The binder, a nanobody, covers a patch of β-strands and flanking loops where hydrophobic and charged side chains lie close together. This surface belongs to the proteolytic subunit of an ATP-dependent Clp protease from the Parcubacteria group. All structures and binding effects described here come from computation rather than measurement.

The target sequence is: MNSYIVFTAGVDKITAAKLRAAVTDAFNSGVKEITIFISSNGGDVFEGLGIAAFIRALEVPVVTHNIGQIDSVANVIFAAGKERLASPNSSFLFHGVVMNFEKVSLLESQLEEQLTNVKRLKESMATNYSSYTGVPVRVVNDLMAKGGGGFLSAKEALVLKIIDSIEDPIIPTGVNVISIGNS

The starting nanobody is: QVQLVESGGGLVQAGGSLRLSCAASGRTLGIMIMAWFRQAPGKEREFVAAVKRNGATDYADSVKGRFTISRDNAKNTVFLQMNSLKPEDTAVYYCAASEGYLLRRGGEYYDYWGQGTQVTVSS

A model of the two together, with the target as the first chain:
């Protein structure tokens, strides 16, 4: 018997907690396989990296399935699946790490420090994604380096071996389904 | 529900060939994996081969190179082409299907089962 989770939300402290709880409940129920259907614009990098690591720690296999668009750190959550699927019309968007500055004056050394921090965070996301998918980190870095973002269709993701197959999402009747939306 | 019906079993001389078919009917849209198992008299049921909807396959070591599994997704049918048959291949062959995505060899991972078809290989 399998469990199904629908995650159509950004990644923040609330949605991450809900996703961890849903995955934990599915795991504790004794299912043989967990499927997470994902459409997400990402958000909090640390919450996303934590979810991905949690998924990889489970002895029950997790399947991740892109059903819309997966963006930013949500790509790392998706990558943590033991098997990875995408719907035919789904897409993946990669871009560099964004850092927001509000009403501050920065010295040259502080600007260099912030650039170093952004580079380390980008490297962490790329390294985790590469480790989980087997896609060379150079390819991931190239996708993230594009100024307007690196876009992949489901077919392009298949060619790059980011996904194992292109499949329509299917949820059988009579199964446990948990749906998580924006908070 | 899903119903599985096997056909194509029979008696064949060692070195010969048989082709098994299994047709799925009912609510088949969610069937991701179709597989063959076999059970010889006095032995436990064992995995033979499996195929995903995307065409990926897995074979038991004892049949690799001799047996070929394939499926027709439009007809919801799985086939097992058995070549170079040996007396050790004598068994009831069962069709199985799973709604899970991962190729697994244990019978406990399969949700639906056929009634089986007898294959007898004479020496």
């Amino acid at each position: 018997m399998n469990s199904y989770i629908v995650f159509t939300a950004g990644v923040d402290k609330i949605t991450a907690a809900k996703l961890r709880a849903a995955v934990t409940d599915a795991f504790n129920s004794g299912v043989k396989e967990i499927t997470i259907f994902i459409s997400s614009n990402g958000g909090d990098v640390f919450e996303g990296l934590g979810i991905a690591a949690f998924i990889r720690a489970l002895e029950v296999p997790v399947v991740t399935h892109n059903i819309g668009q997966i963006d930013s750190v949500a790509n790392v959550i998706f990558a943590a699946g033991k098997e990875r699927l995408a719907s035919p019309n789904s897409s993946f968007l990669f871009h560099g790490v964004v850092m927001n500055f509000e009403k501050v004056s920065l010295l040259e050394s502080q600007l260099e420090e912030q650039l170093t921090n952004v580079k380390r965070l980008k490297e962490s996301m790329a390294t985790n994604y590469s480790s989980y998918t087997g896609v060379p980190v150079r390819v991931v870095n190239d996708l993230m380096a594009k100024g307007g973002g690196g876009f992949l269709s489901a077919k392009e993701a298949l060619v790059l071996k980011i996904i194992d197959s292109i499949e329509d999402p299917i949820i059988p009747t009579g199964v446990n389904v948990i749906s998580i939306g924006n908070s | 529900q899903v119903q599985l019906v096997e056909s194509g079993g029979g008696l064949v001389q060692a070195g010969g060939s048989l082709r098994l078919s299994c047709a799925a009917s009912g609510r088949t849209l969610g069937i991701m994996i179709m597989a063959w198992f076999r059970q010889a008299p006095g032995k436990e049921r064992e995995f033979v081969a499996a195929v995903k909807r995307n065409g990926a396959t897995d074979y038991a070591d004892s049949v690799k190179g001799r047996f070929t599994i394939s499926r027709d997704n439009a007809k919801n049918t799985v086939f097992l082409q058995m070549n170079s048959l040996k007396p050790e291949d004598t068994a009831v062959y069962y069709c199985a299907a799973s709604e899970g995505y991962l190729l697994r060899r244990g019978g406990e991972y399969y949700d639906y089962w056929g009634q089986g078809t007898q294959v007898t290989v004479s020496s």

Residues are numbered sequentially along each chain, not by an antibody scheme. Each candidate carries mutations in the nanobody and is compared with the reference, the best design so far.

The first candidate combines G100R and Y101M in CDR3. Gly100 grazes the target's Asn2 and Glu33, while Tyr101 rests against its Val63 and Leu85 and makes a backbone hydrogen bond to Glu33. The pair is predicted to weaken the interaction greatly. No reliable complex emerges; losing the aromatic ring may matter, but the two effects cannot be separated.

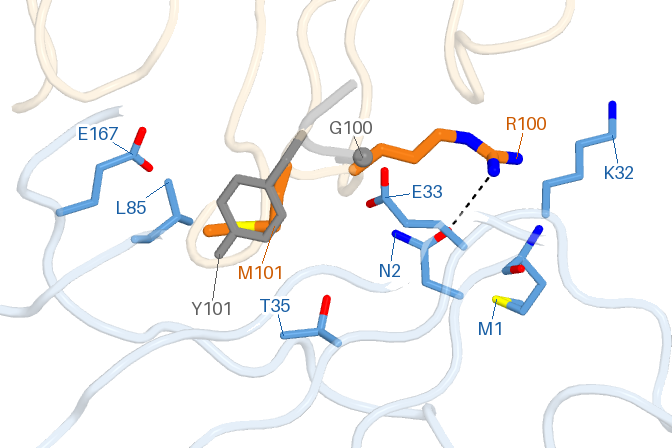
Y101M and G100R near target Lys32, Glu33 and Leu85, with old side chains gray, new ones orange and target residues blue. Dashes in these pictures mark polar contacts in a single prediction; some don't hold up in repeat predictions, and the text doesn't count them.

N54L and Y109Q replace a CDR2 asparagine that hydrogen-bonds to the backbone of target Asp164 and touches Ser165, and a CDR3 tyrosine lying against target Lys32. With both in place, predicted binding is far weaker than for the reference. The binder's placement becomes uncertain, perhaps partly because leucine cannot supply the side-chain hydrogen bond.

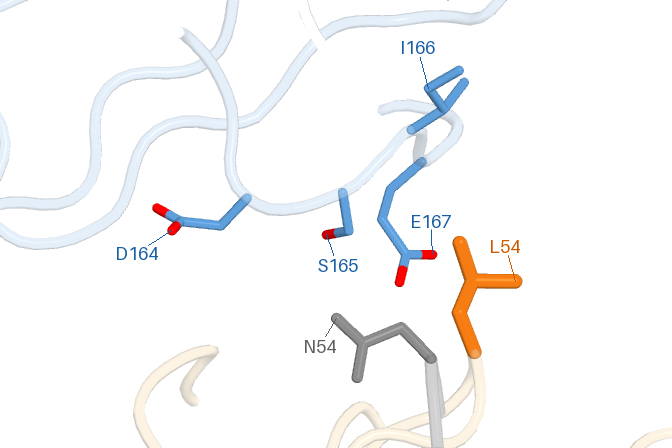
N54L beside target Asp164, Ser165 and Glu167.

L29Y and R104Y come next. Leu29 in CDR1 contacts target Ile170, and Arg104 in CDR3 hydrogen-bonds to the backbone of target Lys32 and touches Pro61. In this variant, modelled recognition is poorer than in the reference. Tyr29 keeps Ile170 and adds a hydrogen bond to Asp168, but Tyr104 only brushes the target, a loss that probably outweighs the gain.

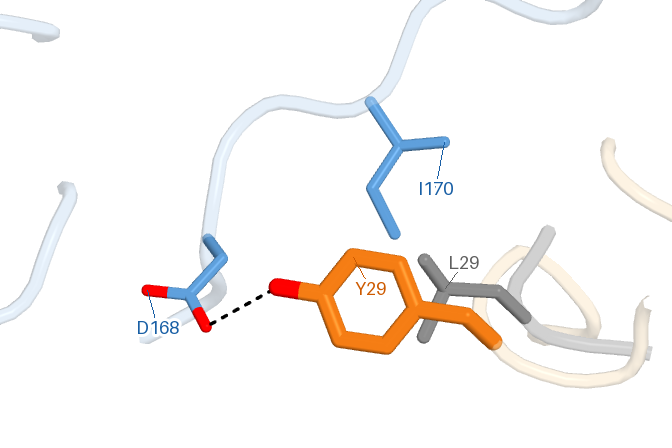
L29Y with target Asp168 and Ile170.

K52H alters a CDR2 salt bridge partner of target Glu83. It accompanies L102Y, at a CDR3 leucine that touches target Glu33, Pro61, Lys82 and Glu83 and bonds to Glu33 through its backbone. Evaluated together, they hurt computed binding severely. No dependable pose is found, possibly because the shorter, mostly neutral histidine substitutes poorly for lysine.

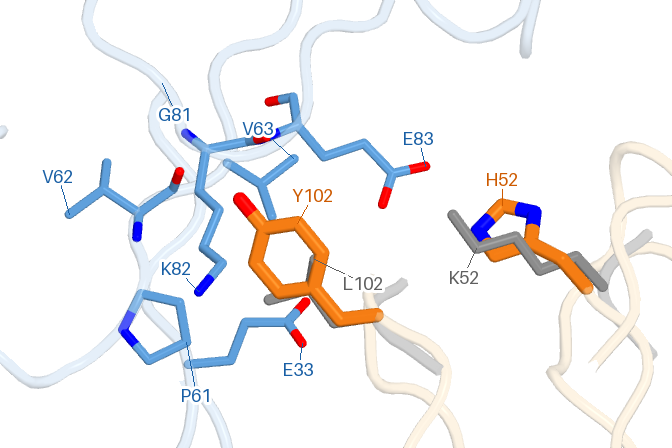
L102Y and K52H laid onto the earlier pose, near target Glu33, Pro61 and Glu83.

R53S changes a CDR2 arginine that skims target Glu167 and Ile170, while Y101Q removes the ring against target Val63 and Leu85. This candidate's expected binding is much weaker than that of the reference. It has no settled orientation. Glutamine seems ill-suited to that hydrophobic patch, although the lost arginine may also contribute.

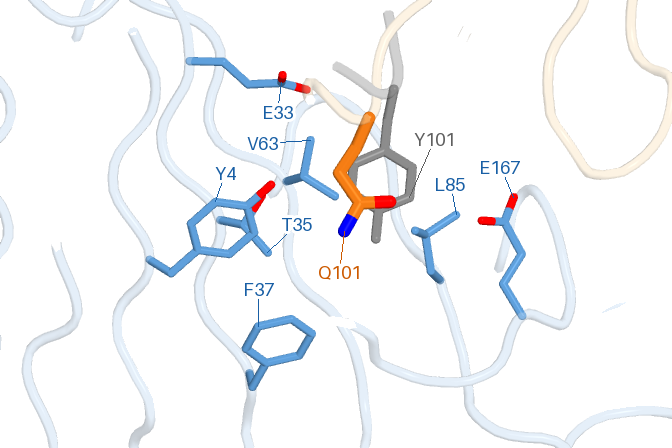
Y101Q among target Tyr4, Phe37, Val63 and Leu85.

G100Y, alone, puts a large side chain where glycine scarcely reaches target Asn2 and Glu33. The mutation is predicted to strengthen the interaction greatly, and the candidate becomes the reference. Tyr100 lies against target Met1, Asn2, Lys32 and Glu33 and hydrogen-bonds to the Lys32 backbone. The pose shifts: the binder's Arg53 settles on Ile170, Asn54 bonds to Glu167 and Arg104 forms a salt bridge with Glu33, while Glu99 leaves Pro172. Filling the space beside glycine apparently reseats the whole interface.

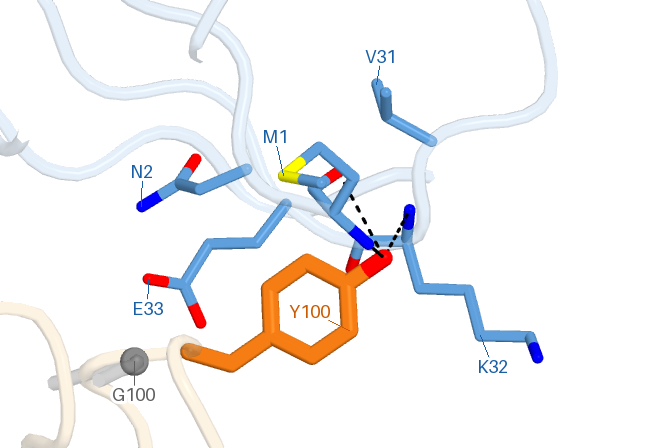
G100Y with target Met1, Asn2, Lys32 and Glu33.

K52F replaces a lysine that now has no persistent target contact. With it in place, predicted binding is far weaker than for the reference, and no credible complex forms. Direct contacts do not explain this, though a positive charge may be useful near target Glu83 and Glu167.

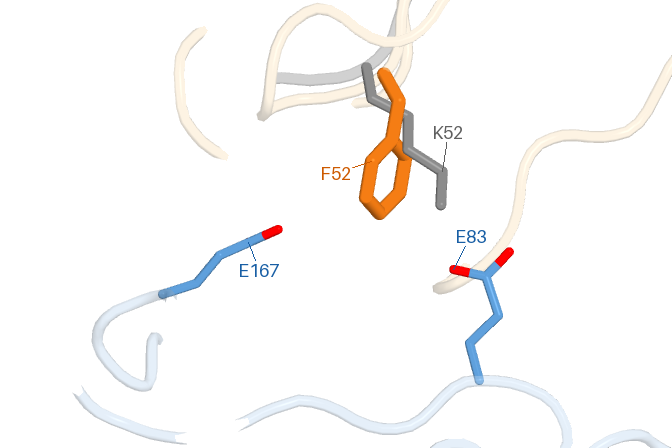
K52F laid onto the earlier pose, near target Glu83 and Glu167.

L29T is paired with L102Y. Leu29 now lacks a lasting contact, whereas Leu102 touches target Val63 and Glu83 and keeps its backbone bond to Glu33. Modelled recognition is much poorer than in the reference. Thr29 grazes Ile170, and Tyr102 retains the backbone bond but lies against Pro61, Lys82 and Glu83. The binder shifts, its Asn54 returns to the Asp164 backbone, and the contacts recently gained by Arg53, Asn54 and Arg104 disappear, which probably explains the decline.

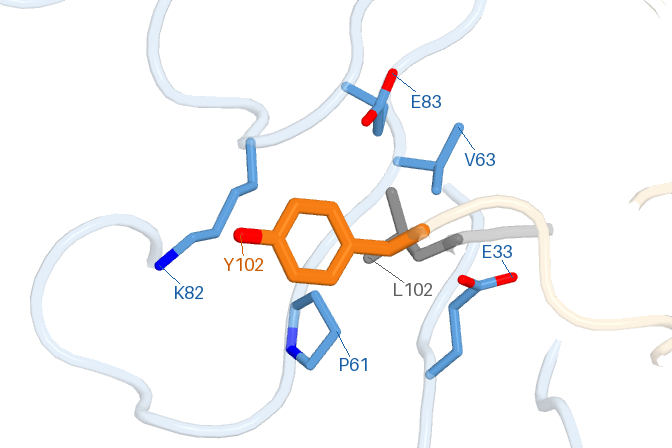
L102Y near target Pro61, Lys82 and Glu83.

Y101N and R104V remove the ring against target Val63 and Leu85 and the salt bridge to target Glu33. Together they hurt computed binding badly. The complex cannot be placed reliably, plausibly because hydrophobic burial and a charge pair are lost at once.

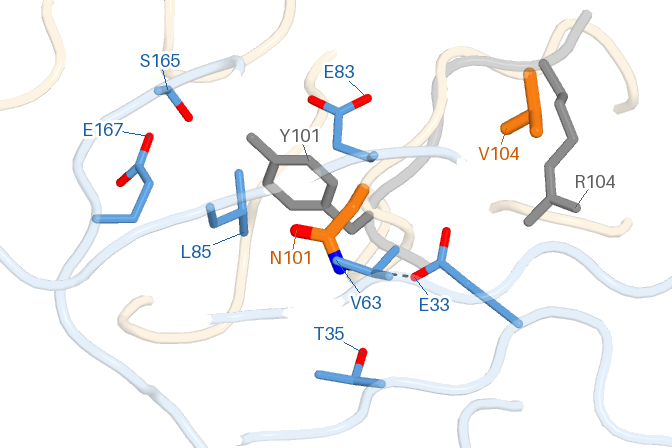
Y101N and R104V near target Glu33, Val63 and Leu85.

R53F exchanges the arginine resting on target Ile170 for an aromatic residue. Expected binding falls far below that of the reference. No trustworthy pose remains, suggesting that arginine offers more than nonpolar contact, perhaps flexibility or charge near target Glu167.

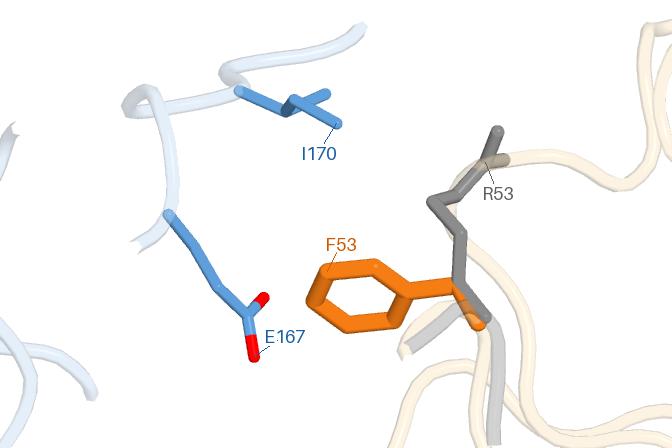
R53F laid onto the earlier pose, beside target Glu167 and Ile170.

R27S, at a CDR1 position without stable target contact, accompanies L102Y, at the leucine touching target Val63 and Glu83. The pair is predicted to strengthen the interaction, and both mutations enter the reference. Ser27 makes no steady contact either. Tyr102 preserves leucine's contacts, reaches Leu85 and hydrogen-bonds to Asp164. This fit is the likely benefit, but the earlier candidates with L102Y show that it depends on context, and an indirect role for R27S remains possible.

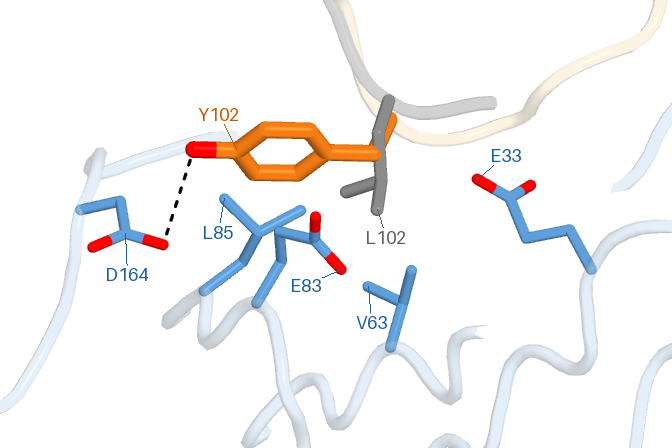
L102Y with target Val63, Glu83, Leu85 and Asp164, the old binder laid onto the new pose.

L29T and Y100L alter a leucine that brushes target Pro172 and Thr173 and a tyrosine lying against target Lys32 and Glu33. With both in place, predicted binding is stronger than for the reference, and both are carried forward. Each new residue keeps its predecessor's contacts, while the binder's Asp111 gains a salt bridge to Lys32. That bridge may explain the improvement, but neither mutation can be credited alone.

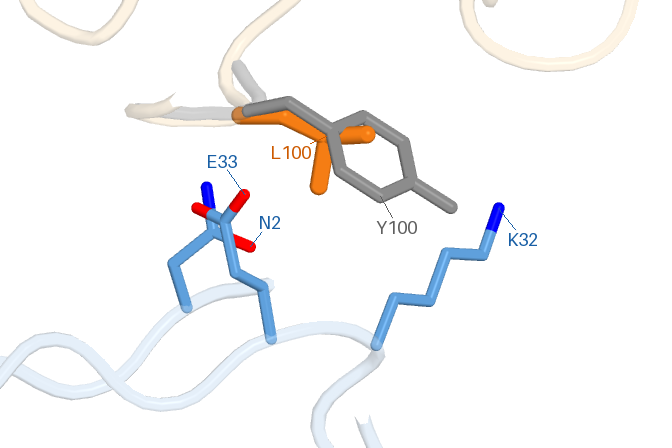
Y100L beside target Asn2, Lys32 and Glu33.

N54H is combined with E99I. Asn54 hydrogen-bonds to target Glu167 and the Asp168 backbone and touches Ile170; Glu99 in CDR3 skims target Met1, Asn2 and Tyr4. Modelled recognition is much poorer than in the reference. His54 holds only Glu167, Ile99 makes no lasting contact, and the bridge from the binder's Asp111 to Lys32 disappears. The thinner polar network is the probable cause.

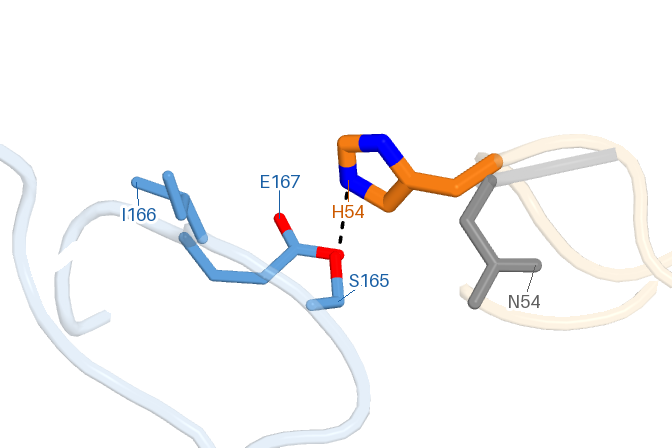
N54H near target Ser165 and Glu167, the old binder laid onto the new pose.

M32L changes a CDR1 methionine against target Ile170 and Pro172, and A56R a CDR2 alanine against target Glu167. Together they neither help nor hurt computed binding appreciably, so the reference stands. Leu32 keeps the same partners. Arg56 adds a hydrogen bond to Ser165 and a salt bridge to Glu167, perhaps too exposed to water to contribute much.

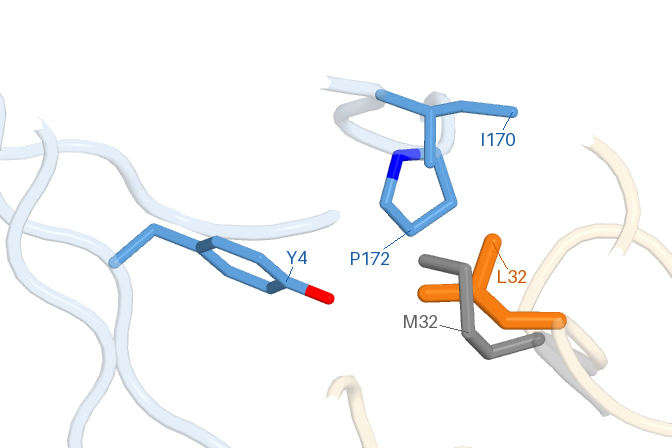
M32L with target Tyr4, Ile170 and Pro172.

R104T replaces an arginine that now forms salt bridges with target Glu33 and Glu83. Expected binding is far weaker than that of the reference. Thr104 has no persistent contact, and the binder's Tyr102 loses Val63. A long, positive side chain apparently both spans the two acids and steadies CDR3.

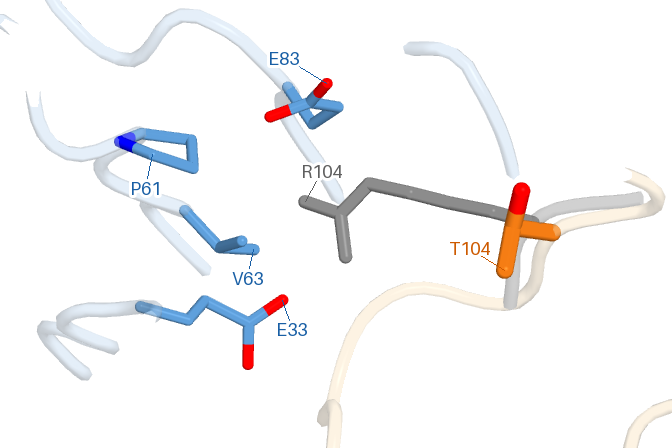
R104T near target Glu33 and Glu83.

A56Y enlarges the alanine touching target Glu167. It is predicted to leave the interaction essentially unchanged and is not retained. Tyr56 contacts Ser165 and Glu167, and the binder's Lys52 gains contact with Glu167. As with arginine, extra contact here seems to bring little.

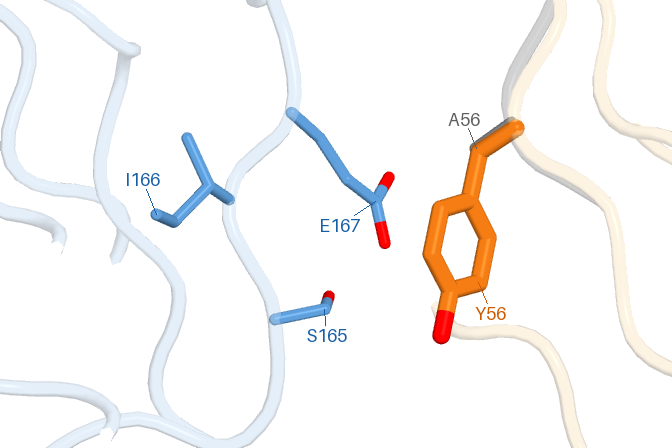
A56Y beside target Ser165 and Glu167.

The best design overall carries R27S, L29T, G100L and L102Y. It has a confidently modelled interface and is predicted to bind far better than the starting nanobody.

Its sequence is: QVQLVESGGGLVQAGGSLRLSCAASGSTTGIMIMAWFRQAPGKEREFVAAVKRNGATDYADSVKGRFTISRDNAKNTVFLQMNSLKPEDTAVYYCAASELYYLRRGGEYYDYWGQGTQVTVSS

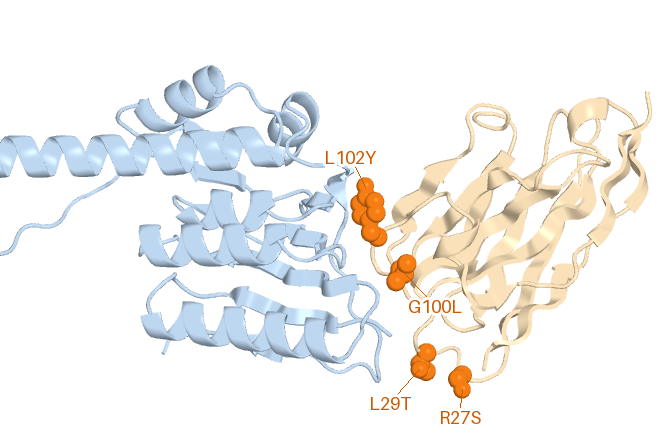
The final complex, target pale blue and binder pale orange, with side chains that differ from the start as orange spheres.

The predictions favor an interface centered on CDR3. Tyr101 sits among target Tyr4, Thr35, Phe37, Val63, His65, Leu85 and Ile170 and hydrogen-bonds to His65. Every candidate replacing it fares badly, though always alongside another mutation. Position 100 favors leucine or tyrosine over glycine against target Lys32 and Glu33, and position 102 favors tyrosine when it can reach target Asp164.

Around this core, the predictions favor complementary charges: Arg104 with target Glu33 and Glu83, Lys52 with target Glu167, and Asp111 with target Lys32. The target's loop from Asp168 to Pro172 is best met by hydrogen bonding from Asn54, the long side chain of Arg53, and methionine or leucine at position 32, while position 56 tolerates varied side chains. The changes to avoid are phenylalanine at 52 or 53, loss of the arginine at 104, and probably any that sacrifice Tyr101 or Asn54.